# Side-chain swaps in a minibinder against a Klebsiella Fur regulator

A tyrosine projects from a helix of the Klebsiella pneumoniae Fur family transcriptional regulator, beside a nonpolar patch of alanine, proline, valine and leucine. A second tyrosine and several charged residues complete the site, where a 70-residue helical minibinder is modelled.

Target sequence: MTPLRERVYNFVSHAKEKGISAYQILELMKKYNPNAKPATVYRSLDYLQQAGIIVKIECCSKFIKKNNLSSDVVTIFLICSNCGTIIQHTDHLIHTYIEKKAIDYGCAVQKKDIEVKVICPDCRGKG

Starting binder: GSERRILHEYRFILEIILDAMESGDPDGAKRIIEEFAEDDEIPEEVKAILRELLKNDGNIEAVIRALLRQ

Predicted complex (target, then binder):
């Protein structure tokens, strides 16, 4: 990984359960390199996604580090609609079920990341 | 192919501009548009759209939302 890609990865990793948007990454990059370009952020995030170590959460356009990179689990992202907190749950049994159903339909699984909108415990308690 | 990469890059560009607007940084959004419009690796058809956004700066957010629904 290049130093630039490593820096972008570190920003995503340090965002923890809130995730981080491409705009937020660009603003942080500009503090280290005032000449940082948006296209450079795009290319770094694309590389990290292709490497499978970060995921774009489509419903909110934020990036998060995957906690478990094992090929024998599915990652289920529980995204709070109220505060945006993201919980990562990995599951071997759901992975096995998805693979079996895909085989039953003659399909090959390419992506197993699942987004589920929830209301987190803190937001439910405020309710 | 290259057409799918262009589509992904186009949507990324629109999303980062929109996020800047929603974060209360309209000047930052305009700078991002200008930087992409000057990037030699961005397709000219995408840059043409970005230049049109700058001309209609009062409507940037609304136009981007409409484009992202496509």
């Amino acid at each position: 990984m290049t130093p630039l890609r490593e820096r972008v990865y570190n920003f995503v990793s340090h965002a923890k359960e809130k995730g981080i948007s491409a705009y937020q990454i660009l603003e942080l990059m500009k503090k280290y390199n005032p000449n940082a370009k948006p296209a450079t952020v795009y290319r770094s995030l694309d590389y990290l996604q292709q490497a499978g170590i970060i995921v774009k959460i489509e419903c909110c356009s934020k990036f998060i580090k995957k906690n478990n990179l094992s090929s024998d689990v599915v990652t289920i992202f529980l995204i709070c609609s109220n505060c945006g907190t993201i919980i990562q749950h990995t599951d071997h049994l759901i992975h096995t079920y998805i693979e079996k159903k895909a085989i039953d339909y003659g399909c090959a699984v390419q992506k197993k990341d699942i987004e589920v909108k929830v209301i987190c415990p803190d937001c439910r308690g405020k309710g | 192919g290259s057409e799918r990469r262009i589509l992904h890059e186009y949507r990324f560009i629109l999303e980062i501009i929109l996020d800047a607007m929603e974060s209360g940084d309209p000047d930052g959004a305009k700078r991002i548009i200008e930087e992409f419009a000057e990037d030699d690796e961005i397709p000219e058809e995408v840059k043409a759209i970005l230049r049109e956004l700058l001309k209609n700066d009062g409507n940037i957010e609304a136009v981007i939302r409409a484009l992202l629904r496509q």

All structures and outcomes come from computational prediction, and none is confirmed by experiment. Each mutant carries swaps in the binder and is compared with the reference, the best design so far.

## 1. R5Y/F12V/E35Q/E41S

This mutant is predicted to be very harmful and has no reliable pose. In the starting binder, Phe12 rests on target Ala22, Val41, Tyr42 and Leu45, while Glu41 pairs with target Arg43. Lost bulk and charge may both matter.

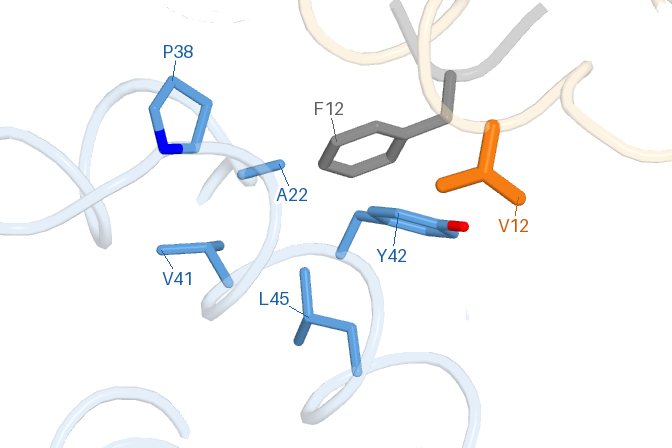
F12V near target Ala22, Pro38, Val41, Tyr42 and Leu45, with the old side chain gray, the new orange and the target's residues blue. Only one of the repeated predictions is pictured each time, with dashes for its possible hydrogen bonds; the description keeps to bonds found in a majority of the models.

## 2. A20L

A20L underperforms badly in silico. Binder Ala20, in helix 1, lies against target Tyr23, and with leucine the binder cannot be placed confidently. The space is probably too tight for a larger side chain.

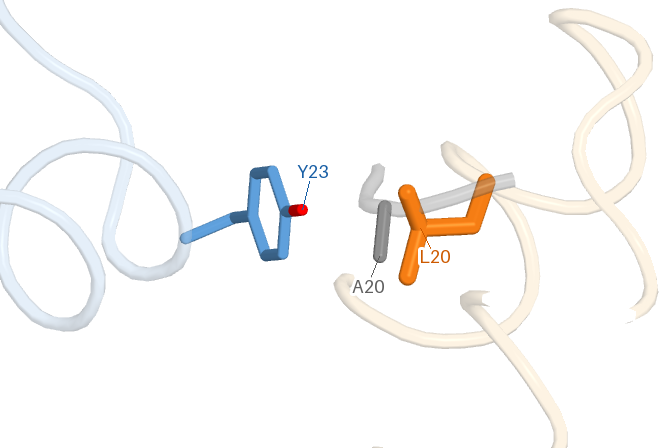
A20L beside target Tyr23.

## 3. I16M/D19Q/S23A/F36L

These swaps are predicted to be helpful and enter the reference. Flexible Met16 keeps isoleucine's contacts with target Ala22 and Tyr23 and also reaches Pro38 and Val41. Binder Gln19 trades a hydrogen bond to target Ser21 for bonds to the backbone of Ala22, Tyr23 and Ser61. Binder Ala23 still meets Tyr23, and Leu36 keeps target Pro38 but loses Ala39. No swap can be credited alone.

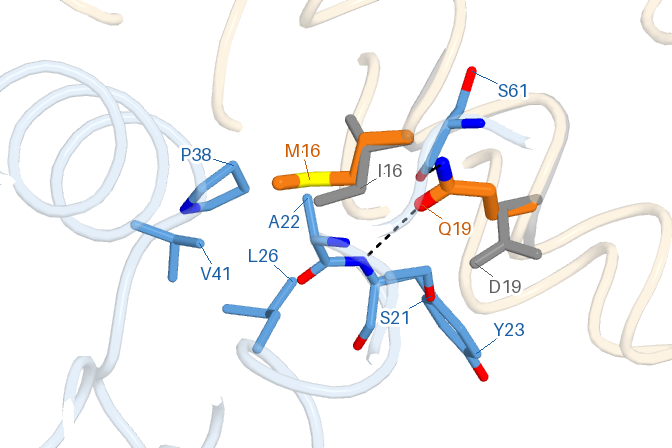
I16M/D19Q among target Ser21, Ala22, Tyr23, Leu26, Pro38, Val41 and Ser61.

## 4. Q19K/A20H/A23G/E35D

The mutant underperforms by a wide margin in silico, and its placement is uncertain. Histidine may crowd target Tyr23, as inferred for leucine, and glycine may loosen helix 1.

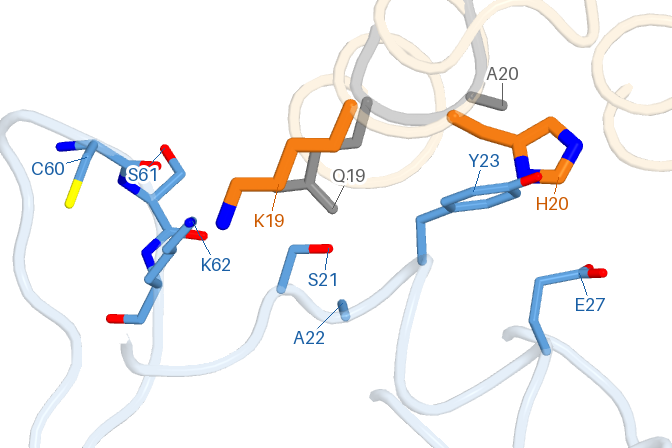
Q19K/A20H laid onto the earlier pose, near target Ser21, Ala22, Tyr23 and Ser61.

## 5. I13Y

I13Y strongly outperforms the reference in silico and is carried forward. Binder Ile13 has no consistent target contact, whereas tyrosine reaches from helix 1 to target Pro38, Ala39 and Tyr42. Binder His8 also gains packing and a hydrogen bond with Tyr42, and Glu35 a salt bridge with target Lys30. The ring appears to cover previously unused nonpolar surface.

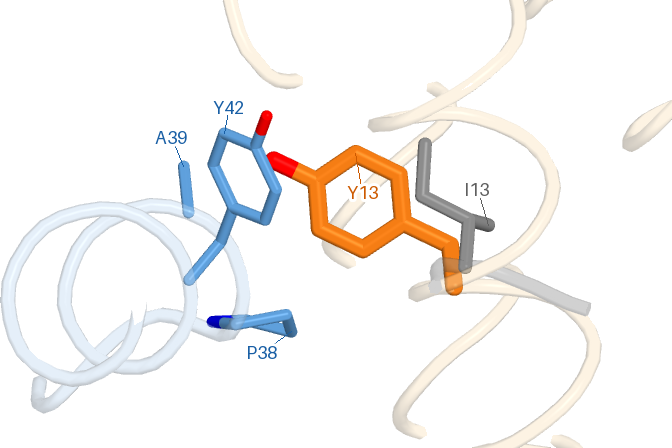
I13Y with target Pro38, Ala39 and Tyr42.

## 6. E9Q/F12G/Y13V/A66Q

This combination is predicted to be harmless but no better, so the reference stays. Gly12 gives up the nonpolar patch, and Val13 retains only target Tyr42. New packing by binder Tyr10, Glu35 and Leu36 may compensate, although the contacts do not really explain this tolerance.

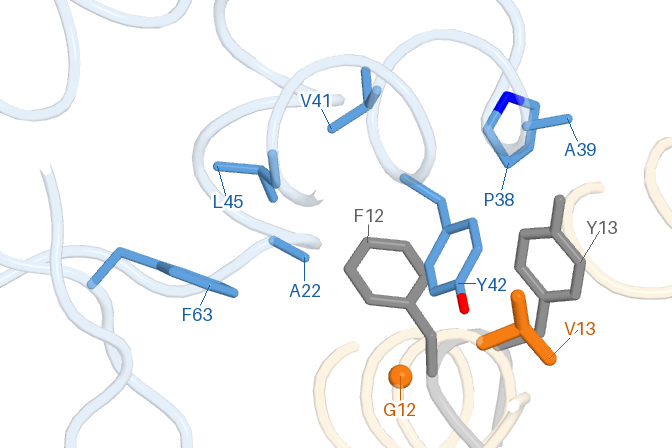
F12G/Y13V near target Ala22, Pro38, Ala39, Val41, Tyr42, Leu45 and Phe63.

## 7. F12V/A20M/A23K/D39F

The predicted effect is very harmful, and no dependable complex emerges. The swaps shrink binder Phe12, replace both alanines facing target Tyr23 with long side chains, and put a ring on a peripheral loop. Crowding at Tyr23 is one plausible cause.

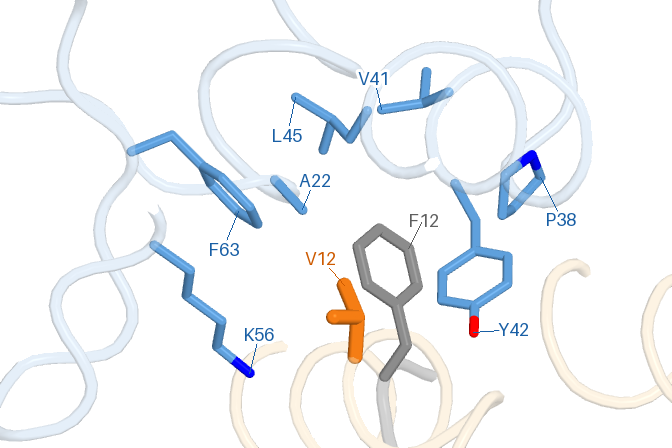
F12V near target Ala22, Val41, Tyr42, Leu45 and Phe63.

## 8. F12W/Y13Q/L36H/E41L

In silico, this mutant underperforms severely. Trp12 leaves target Ala22 and Val41 and extends toward polar Asp46, Gln49 and Lys56. Binder Gln13 loses target Pro38 and Ala39, and Leu41 cannot pair with target Arg43. A new hydrogen bond from His36 to target Tyr42 apparently does not offset these losses.

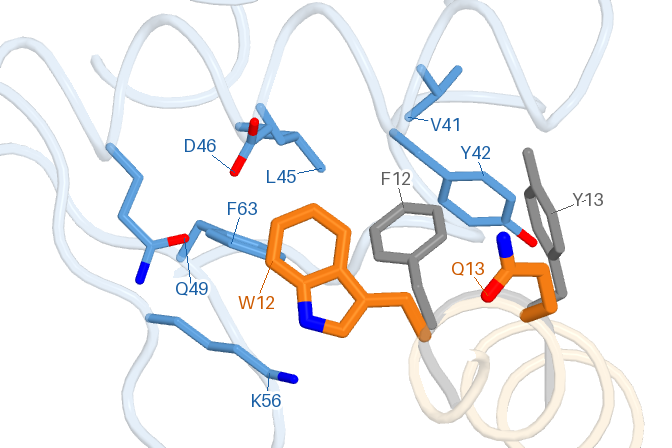
F12W/Y13Q with target Val41, Tyr42, Leu45, Asp46, Gln49, Lys56 and Phe63.

## 9. R5S/F12E/I42T

These swaps are predicted to be very harmful. Glu12 still touches target Tyr42 but abandons the nonpolar patch and brings a negative charge near target Asp46. Binder Arg5 and Ile42 only graze the target in the reference, making position 12 the likeliest cause.

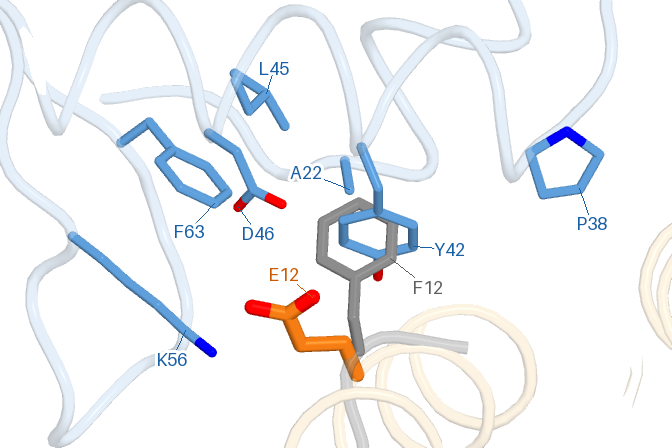
F12E near target Tyr42, Leu45, Asp46, Lys56 and Phe63.

## 10. E9Q/Q19N/I42V

This mutant outperforms the reference in silico and replaces it. Gln9 lies on target Tyr42 as glutamate does. The shorter Asn19 keeps only target Ser21, giving up the backbone hydrogen bonds, and binder Val42 makes no lasting contact. The contacts do not explain the gain.

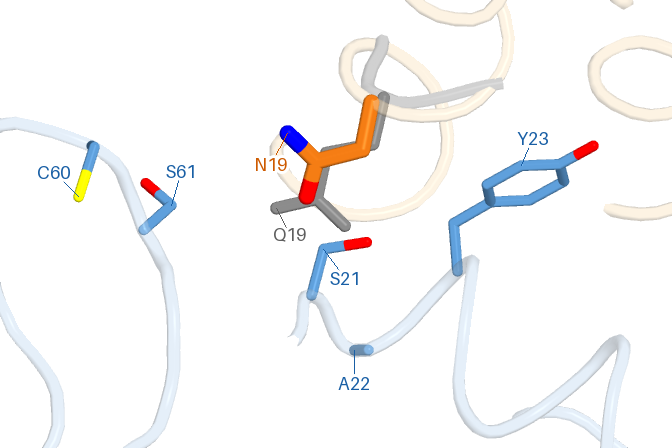
Q19N beside target Ser21, Ala22, Tyr23, Cys60 and Ser61.

## 11. Q9L/F12L/E35D/L36F

The set is predicted to be strongly harmful. Leu12 meets target Tyr42 and Lys56 but misses the nonpolar patch, and binder positions 8 and 9 disengage from Tyr42. Asp35 switches its salt bridge from target Lys30 to Lys37. Wider packing by Phe36 does not rescue the mutant.

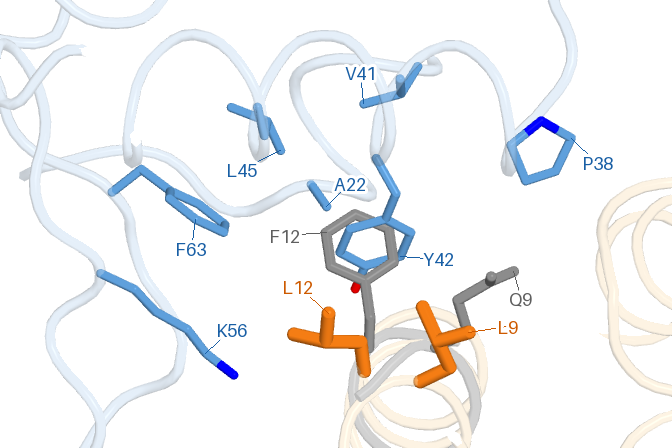
F12L/Q9L near target Ala22, Val41, Tyr42, Leu45, Lys56 and Phe63.

## 12. F12L/Y13H/E15K/N19G

This mutant underperforms in silico, and its pose shifts. Reversing the charge of binder Glu15 removes its salt bridge to target Lys56 and its hydrogen bond to Ser61. Leu12 now sits on target Ala39 and Tyr42, and His13 keeps only Pro38. The individual effects cannot be separated.

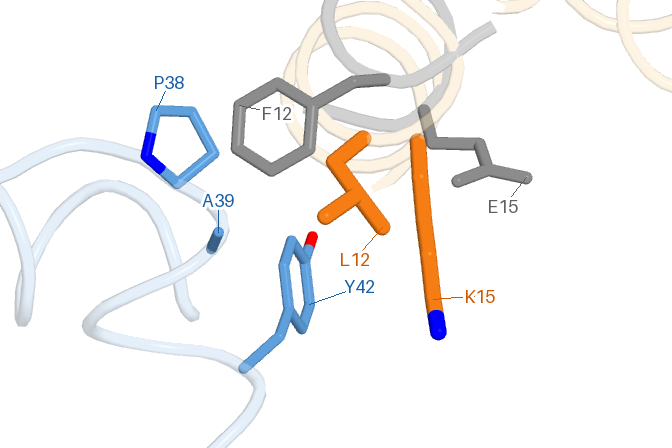
F12L/E15K with target Pro38, Ala39 and Tyr42, the old binder laid onto the new pose.

## 13. Y13F

Y13F is predicted to be harmless, and the reference keeps tyrosine. Phenylalanine covers the same target residues, Pro38, Ala39 and Tyr42, suggesting that the ring matters more than the hydroxyl.

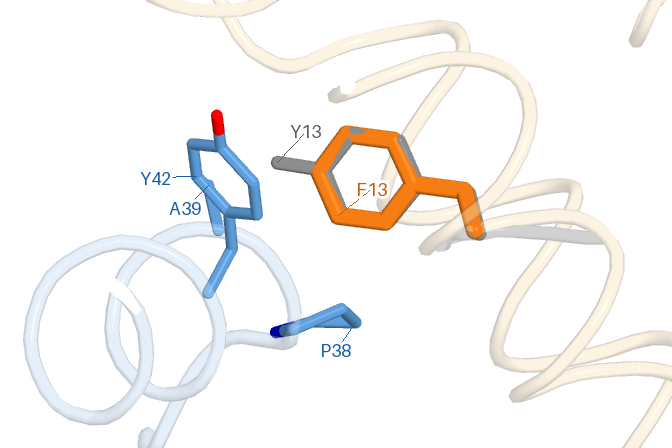
Y13F against target Pro38, Ala39 and Tyr42.

## 14. H8I/D25Y/E41Q

Together these swaps underperform heavily in silico. Ile8 loses the hydrogen bond to target Tyr42, Tyr25 loses the one to target Tyr23 while keeping its packing, and Gln41 loses the salt bridge to target Arg43. These polar links seem important as a group.

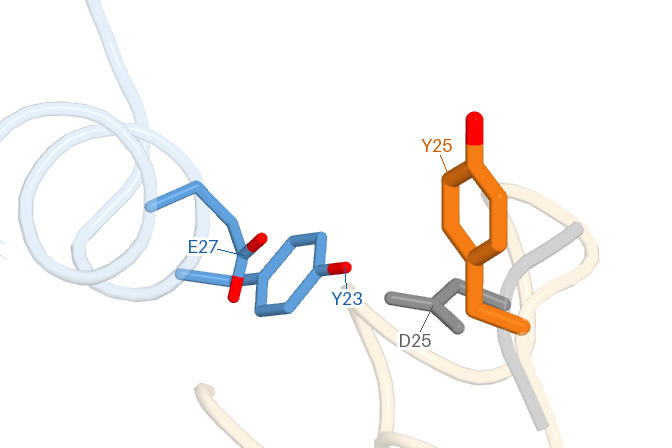
D25Y beside target Tyr23 and Glu27.

## 15. R5Y/N19V/E35T/E41N

A very harmful effect is predicted, with no trustworthy pose. The binder loses the acids that pair with target Lys30 and Arg43, and β-branched valine and threonine may suit its helices poorly.

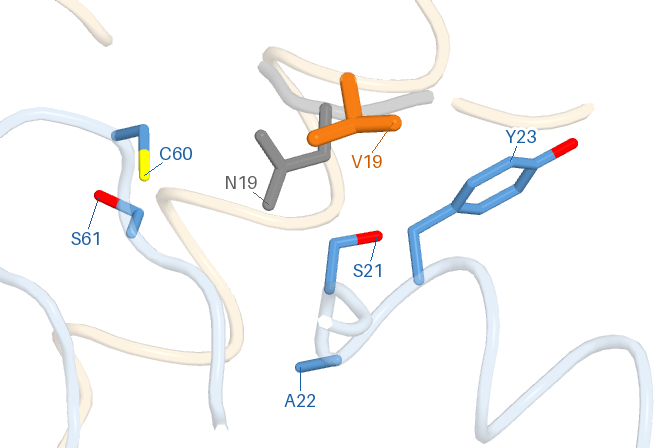
N19V laid onto the earlier pose, near target Ser21, Ala22, Tyr23, Cys60 and Ser61.

## 16. E35N

This swap is neutral in silico and is not retained. Asn35, in helix 2, still touches target Pro38 but forms no salt bridge with Lys30, so that pairing appears dispensable.

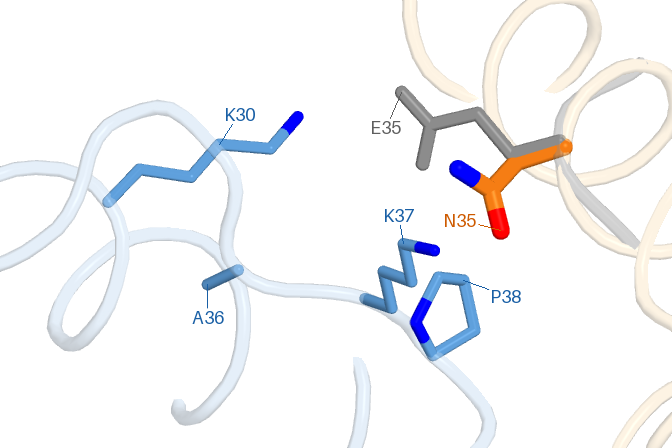
E35N near target Lys30, Ala36, Lys37 and Pro38.

## 17. F12G

On its own, F12G is predicted to be harmful. Removing the ring uncovers target Ala22, Val41, Leu45 and Phe63. Binder Tyr13 also loses target Pro38, and Met16 loses Val41. Phenylalanine probably helps seat its neighbours, although mutant 6 tolerates glycine amid other swaps.

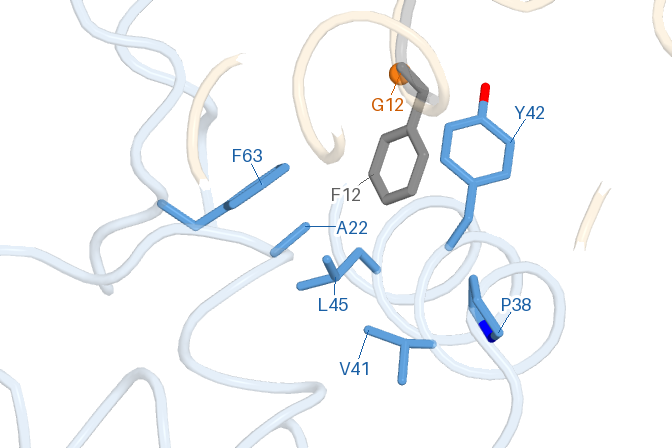
F12G with target Ala22, Pro38, Val41, Tyr42, Leu45 and Phe63.

## 18. I49V

I49V is predicted to be harmless and leaves the reference unchanged. Neither side chain at this helix 3 position engages the target consistently.

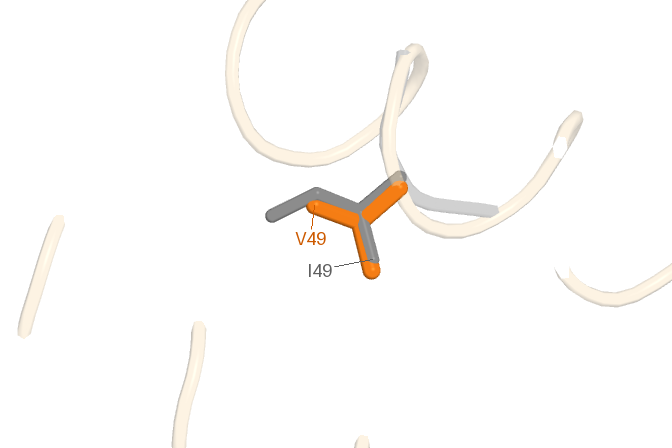
I49V, with no target residue close enough to draw.

## The best design and what the target favors

Mutant 10 is the best overall. It carries E9Q/I13Y/I16M/D19N/S23A/F36L/I42V, far outperforms the start in silico and has a confidently predicted interface.

Final binder: GSERRILHQYRFYLEMILNAMEAGDPDGAKRIIEELAEDDEVPEEVKAILRELLKNDGNIEAVIRALLRQ

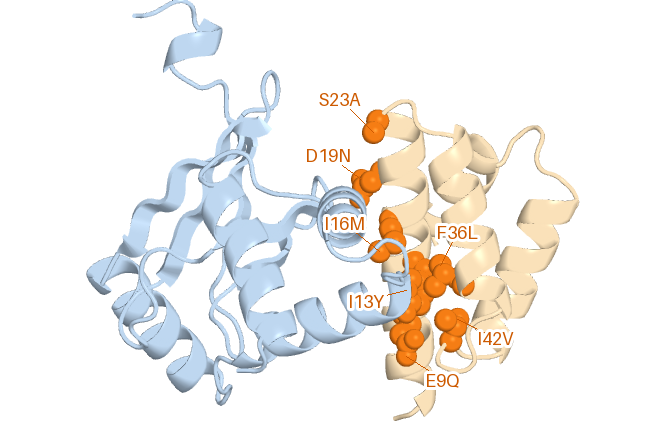
The final complex, with the target pale blue, the binder pale orange and side chains that differ from the start as orange spheres.

The predictions favor a helix that covers the nonpolar surface around target Tyr42. The clearest gain is tyrosine at binder position 13, over target Pro38 and Ala39, and phenylalanine serves about equally. Binder Phe12 fills the neighbouring patch, joined by Met16, whose benefit is not isolated. Facing target Tyr23, alanine is favored at position 20 and perhaps 23.

Around this core, the favored designs keep hydrogen bonds from binder His8 and Asp25 to the target tyrosines, and salt bridges from Glu15 and Glu41 to target Lys56 and Arg43, though this evidence comes from combined swaps. Position 35 needs no charge. The predictions argue against bulk at position 20, against replacing Phe12 in most contexts and, more tentatively, against stripping away those polar links.